The target was a TY-Chap central domain-containing protein from Myxococcia, possibly just one domain of it: MDETQLKEELAHAAVLVEDVIRRIGLEPDKVRISVPEPSRGWSLLRGSAAVAIFLRPARPGEDSAQLRIVAPIIRIGAGDPQPLFRALLELNAGGLGAVSFGVQEDRVVVVAERRTLDLERAEVEFLIHRVGAVGDHYDDELIARFGGSRISDPS

And we started from this 63-residue minibinder: MKVKLTKKELKYVREIFKYLDNIDNLTKRERINLQFALIAAKEEFGISTEKILKAYVEEREKQ

Here is the predicted structure of the unmutated complex.
Amino acid sequence: MDETQLKEELAHAAVLVEDVIRRIGLEPDKVRISVPEPSRGWSLLRGSAAVAIFLRPARPGEDSAQLRIVAPIIRIGAGDPQPLFRALLELNAGGLGAVSFGVQEDRVVVVAERRTLDLERAEVEFLIHRVGAVGDHYDDELIARFGGSRISDPS
Amino acid sequence: MKVKLTKKELKYVREIFKYLDNIDNLTKRERINLQFALIAAKEEFGISTEKILKAYVEEREKQ
């Protein structure tokens, strides 16, 4: 794929993402994350939780830009985190439907990543909702079993 | 600059510097966005928050 085609693919994906943001009832300009071009970023609030949406250009060895959606859900508590990590890996292996758990710094996150090639608006909508839904479904159980606190709770 | 950053890395962290310049006046959304930007810097470039803060102080002391 040549560089012009990759730039057009990224630009089209940005149009799709911003269309979804408008359909949610938000103005894309008011929710933008300041990131260097050609990357794009937006943040959405789902209840008291935040979801970040990123578009990044293709890396070396990739032939498409990437849509990445991230929802931090749990601040990992004190103590041994290994039981939590194992549980997250087991949940991932059981199938979560296009999303997975991860760990970033001291936080559990739910992540979706999808190539922008042939991306459709409905897929963007689905992934945004799916990330939030999986986080909401599991956050109470994971905190009850392993400690930590919900990211959306006051500190 | 004593902190070693590539041109690409420096371009990215300077976006973060814009948040830091207004740190006392950030809205809740801007604070959330700063957190996401710091995480992205680590994930994309492997640049720690500590390194970013040191680079910020160093750049602003030159001005």

The site lay mostly on the target's strands, around Ser43, Leu45, Ala50, Ala52, Phe54, Val70 and Pro72, with Arg68, Arg75, Gln104 and Arg107 adding polar groups. Loops around Pro36, Glu105 and Ser152 also contributed. Every structure and effect you will meet here was computed, and none was measured by experiment. At the outset, the binder could not be placed on the target with confidence.

## Design 1: R29Y

With R29Y, the binder likely ranked below the running best, our starting sequence. An aromatic ring replaced a flexible positive side chain in the binder's second helix. Neither version had a reliable pose, so contacts could not tell us why.

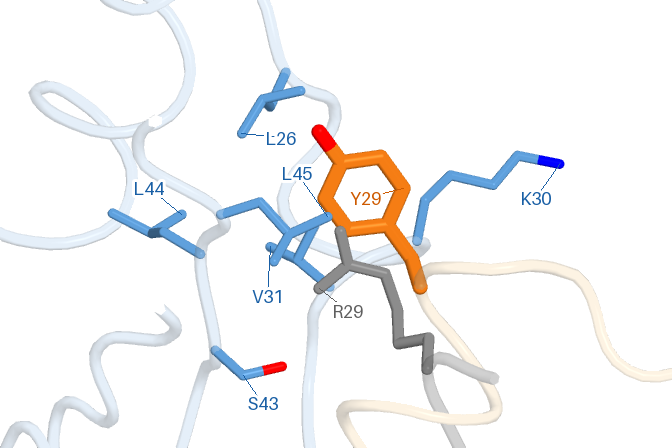
R29Y near target Val31, Ser43 and Leu45, with the old side chain gray, the new one orange and target residues blue. Only one of the repeated predictions is pictured each time, with dashes for its possible hydrogen bonds; the text goes by what most predictions agree on, which may be fewer bonds.

## Design 2: R29P

The predicted effect of R29P on target engagement was a reduction. Proline lacks the backbone NH that helices use for hydrogen bonding, which may have mattered, but the pose remained uncertain. We kept Arg29.

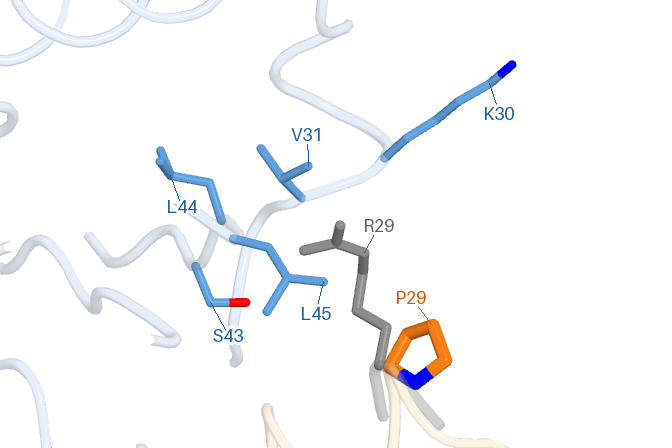
R29P with target Lys30, Val31, Ser43 and Leu45.

## Design 3: F36Y

F36Y was a probable impairment. It added a hydroxyl to a ring farther along the same helix. Once again, we had no trustworthy contacts to compare.

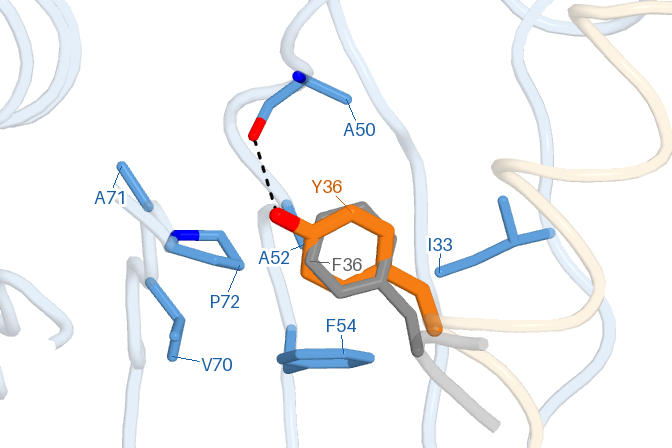
F36Y with target Ile33, Ala52, Phe54 and Pro72.

## Design 4: F36M

With F36M, the binder likely ranked alongside the running best. A pose did emerge, with the flexible, nonpolar methionine lying against target Ser43, Ala50, Val51, Ala52 and Pro72. That suggested a hydrophobic patch, but without a gain, Phe36 stayed.

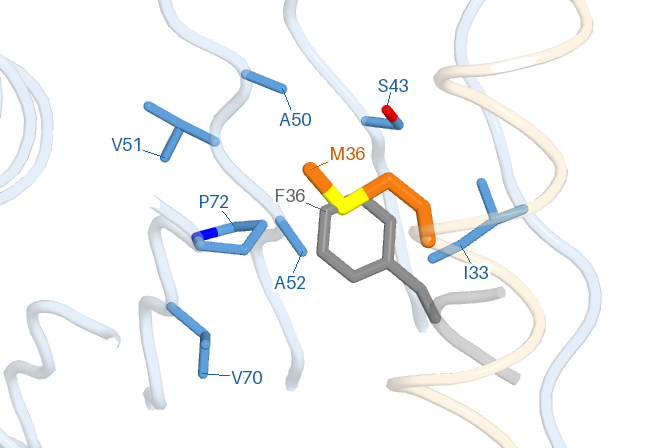
F36M with target Ser43, Ala50, Val51, Ala52 and Pro72.

## Design 5: F45Y

F45Y greatly improved predicted engagement and became the running best. The binder now had a defined pose, with its Tyr45, late in the second helix, resting on target Pro36. Aromatic rings stack well on proline, although phenylalanine can do that too, so this contact left the hydroxyl's benefit unexplained.

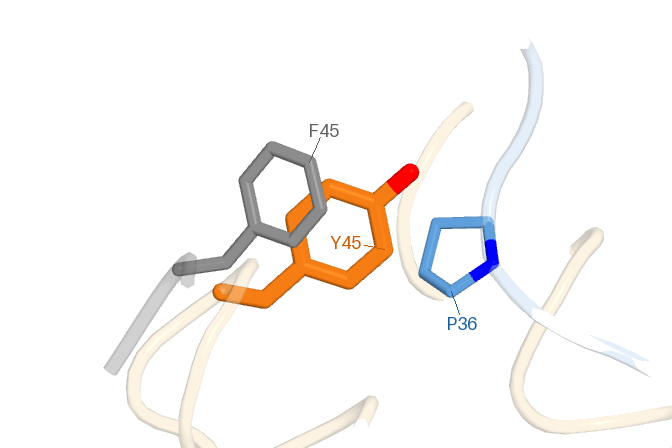
F45Y beside target Pro36.

## Design 6: A40I

A40I was probably a large impairment. Like alanine, the isoleucine in the second helix packed against target Val35 and Phe54. Elsewhere, binder Lys42 gained a salt bridge to target Glu105, but binder Tyr12 lost target Ser34 and binder Gln35 lost target Pro72. The branched side chain may have been too bulky for this close approach, shifting the binder.

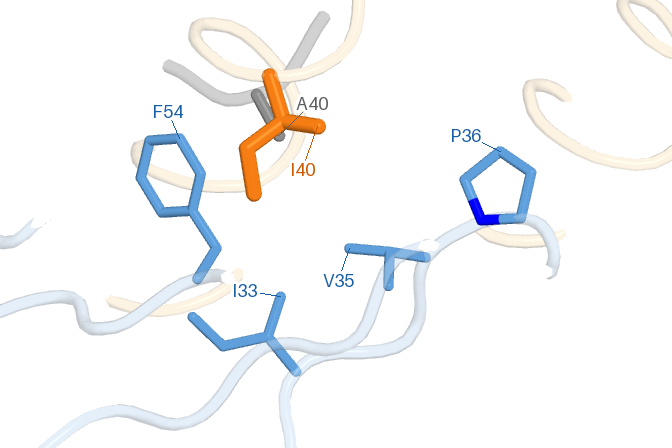
A40I with target Ile33, Val35, Pro36 and Phe54.

## Design 7: F36K and S48G

With F36K and S48G, the binder likely fell far below the running best, and its pose became uncertain. Binder Phe36 had covered target Ile33, Ser43, Ala50, Val51, Ala52, Phe54 and Pro72, while Ser48, in a binder loop, only grazed target Glu105. Burying a charge on that largely nonpolar patch could be costly, and glycine could loosen the loop. We could not separate the two effects.

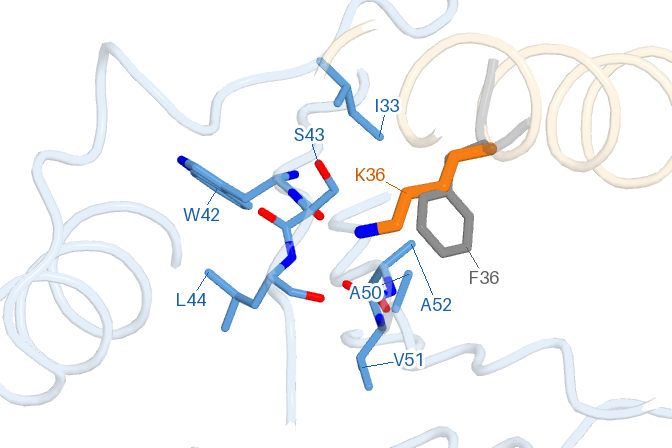
F36K, with the variant laid onto the earlier design's pose, near target Ile33, Ser43, Ala50 and Ala52.

## Design 8: A37L and A40P

Together, A37L and A40P sharply reduced predicted engagement, leaving no dependable pose. Binder Ala37 had just brushed target Ser34, and Ala40 had sat against target Val35 and Phe54. A proline here could have distorted the second helix, though the leucine may have contributed too.

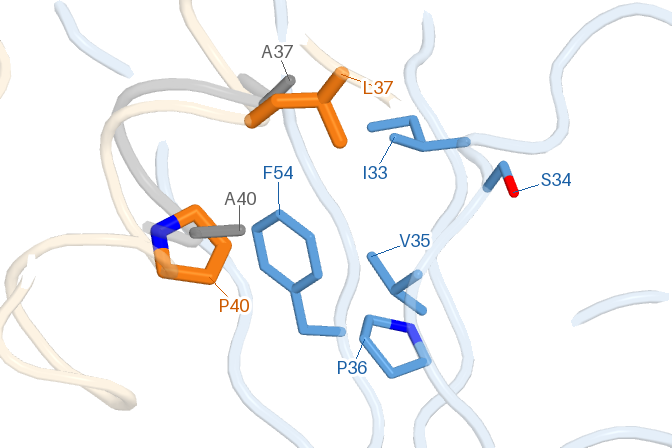
A37L and A40P with target Ser34, Val35 and Phe54.

## Design 9: Q35K

Q35K was a probable setback, and a large one. Binder Gln35, in the second helix, had packed on target Pro72 and hydrogen-bonded to target Arg107. With lysine, the binder could no longer be placed reliably. Repulsion between the new positive charge and that arginine was a plausible cause.

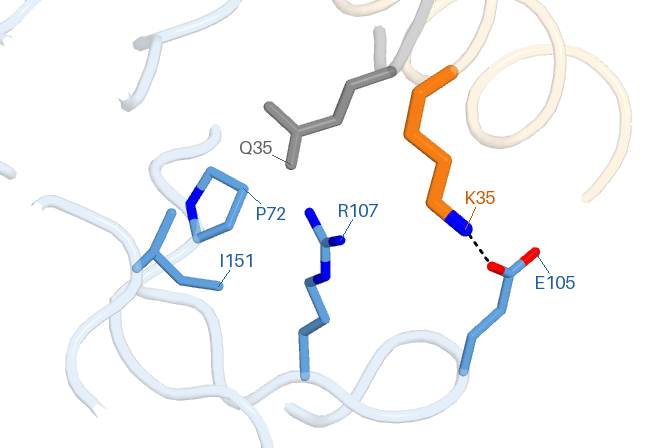
Q35K with target Pro72, Arg107 and Ile151.

## Design 10: E43N

With E43N, the binder likely ranked below the running best. From the second helix, Glu43 had formed a salt bridge with target Arg68, a hydrogen bond with Gln104 and a backbone hydrogen bond with Arg59. The shorter, neutral asparagine barely reached the last two, and binder Ala40 lost target Phe54. A new hydrogen bond from binder Lys28 to the backbone of target Gly47 apparently could not compensate.

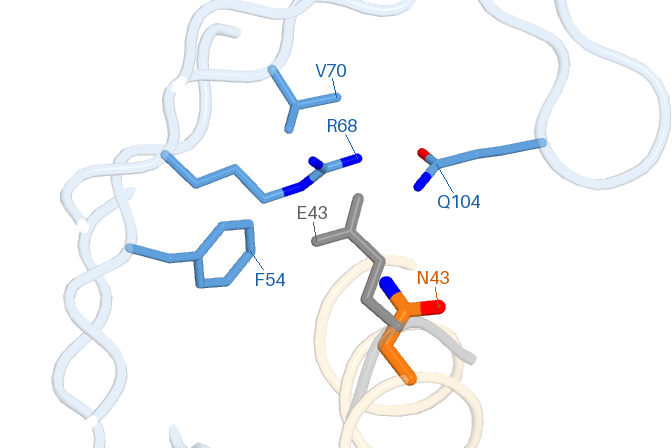
E43N with target Phe54, Arg68 and Gln104.

## Design 11: S48N

S48N cut predicted engagement severely. The binder's loop serine had hardly touched target Glu105, and asparagine made no lasting contact, so the local change explained little. Other contacts shifted: binder Lys42 paired with target Glu105, while binder Tyr12, Gln35 and Ile39 lost contacts with target Ser34, Pro72 and Phe54, respectively. Perhaps the loop helped position the helices.

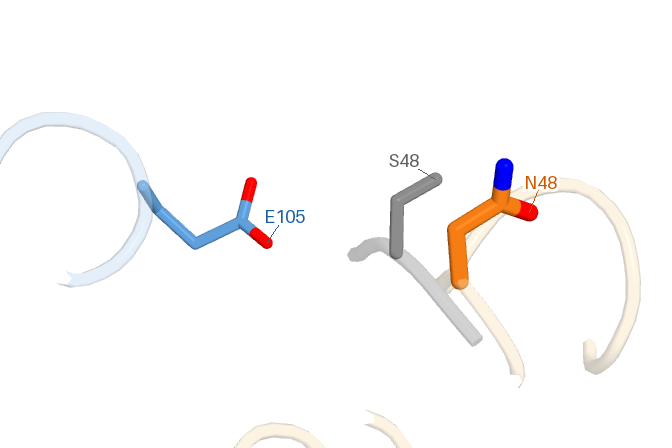
S48N beside target Glu105.

## Design 12: K42Y

K42Y was a probable improvement, and we carried it forward with F45Y. Binder Lys42, in the second helix, had only skimmed target Glu105, whereas tyrosine packed against both Gln104 and Glu105. The broad ring seemed to offer more than a loosely placed charge, even though binder Gln35 lost its hydrogen bond to target Arg107.

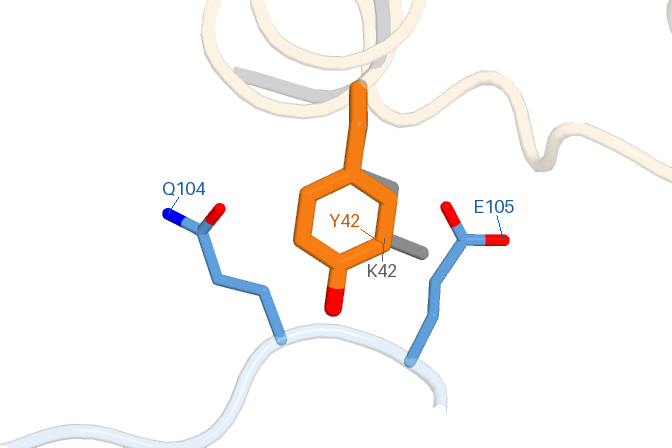
K42Y with target Gln104 and Glu105.

## Design 13: E43R

With E43R, the binder likely ranked far below the running best. The salt bridge to target Arg68 gave way to neighbouring positive charges. The new arginine did pair with target Glu113, and binder Glu44 with target Arg56, but binder Tyr12 lost target Ser34 and binder Ile39 lost target Phe54. Alongside E43N, this suggested that the position needed its negative charge.

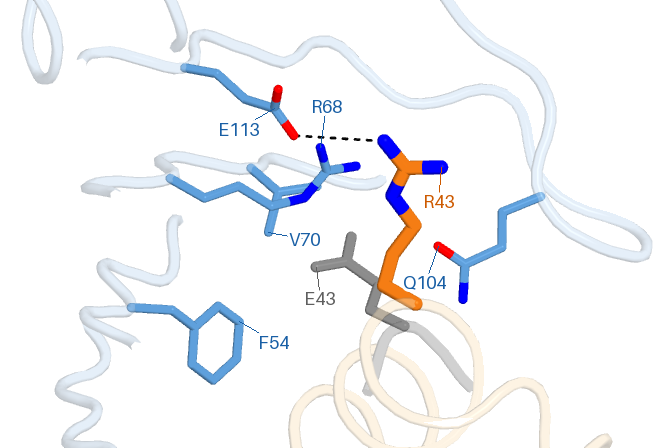
E43R with target Arg68, Gln104 and Glu113.

## Design 14: Y12F

Y12F left predicted engagement about the same. In the binder's first helix, phenylalanine kept the packing on target Ser34, Val35 and Pro36 but lost the hydrogen bond to the Ser34 backbone. The ring therefore seemed to matter more than the hydroxyl. We retained Tyr12.

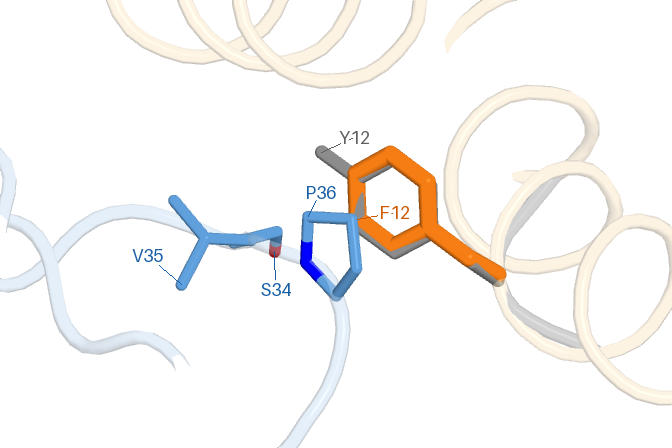
Y12F with target Ser34, Val35 and Pro36.

## Design 15: F36Y

F36Y, now on a binder carrying Tyr42 and Tyr45, was probably a severe impairment. Phenylalanine had been seated on the target patch around Ala50, Ala52 and Pro72, and tyrosine left no convincing pose. Since methionine had been tolerated earlier, the likely problem was a polar hydroxyl with too little room or no partner.

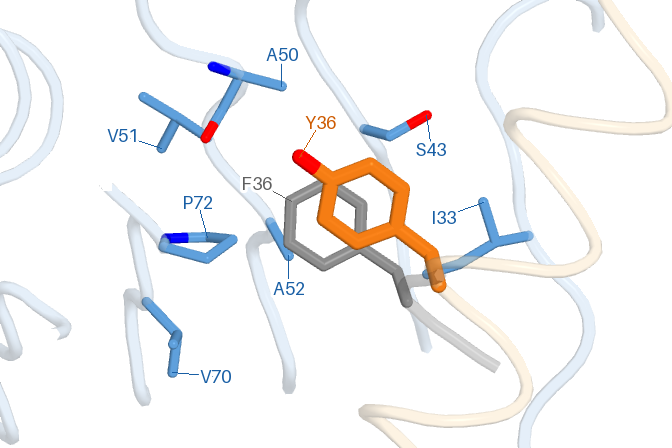
F36Y with target Ile33, Ala50, Ala52 and Pro72.

## Design 16: Q35E and A37M

With Q35E and A37M, the binder likely ranked above the running best, and we kept both. Binder Gln35 had by now only lightly touched target Pro72, Arg107 and Ile151. Glutamate formed salt bridges with target Arg75 and Arg107 and packed on Ile151, while binder Met37, like alanine, merely brushed target Ser34.

Elsewhere, binder Lys28 and Arg29 replaced Ile32 against target Leu45, Arg29 lost a hydrogen bond to target Ser43, and binder Ile39 gained target Val70. Charge pairing was an attractive explanation, consistent with Q35K, but neither mutation was tested alone.

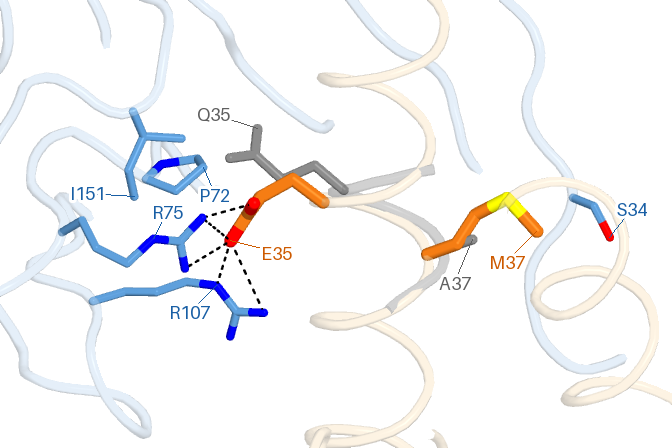
Q35E and A37M with target Ser34, Arg75, Arg107 and Ile151.

## What the predictions favored

The best design combined Q35E, A37M, K42Y and F45Y. It had a confident modelled interface and was predicted to bind far better than the start: MKVKLTKKELKYVREIFKYLDNIDNLTKRERINLEFMLIAAYEEYGISTEKILKAYVEEREKQ

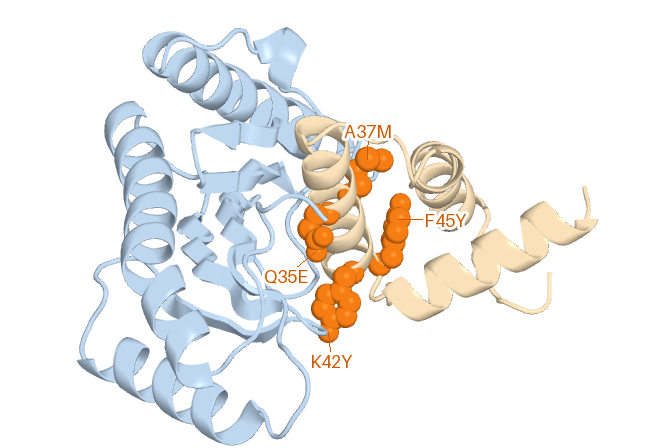
The whole final complex, with the target pale blue, the binder pale orange and side chains differing from the start as orange spheres.

So what did this target want? The predictions favored a nonpolar centre on the binder's second helix: phenylalanine at 36 over target Ala50, Ala52 and Pro72, and a small alanine at 40 against target Val35 and Phe54. Binder Ile32 and Ile39 extended this packing, and Arg31 hydrogen-bonded to the target backbone from Ile151 to Asp153, though none of these was varied.

Around that centre, they favored glutamate at binder position 43, facing target Arg68, and probably at 35, facing target Arg75 and Arg107. Aromatic rings completed the interface, with binder Tyr42 on target Gln104 and Glu105, and binder Tyr45 and either ring at position 12 on target Pro36.

They disfavored positive charge at binder positions 35 and 43, a hydroxyl at 36 and extra bulk at 40. For less clear reasons, they also favored leaving the binder's Arg29 and its loop residue Ser48 alone.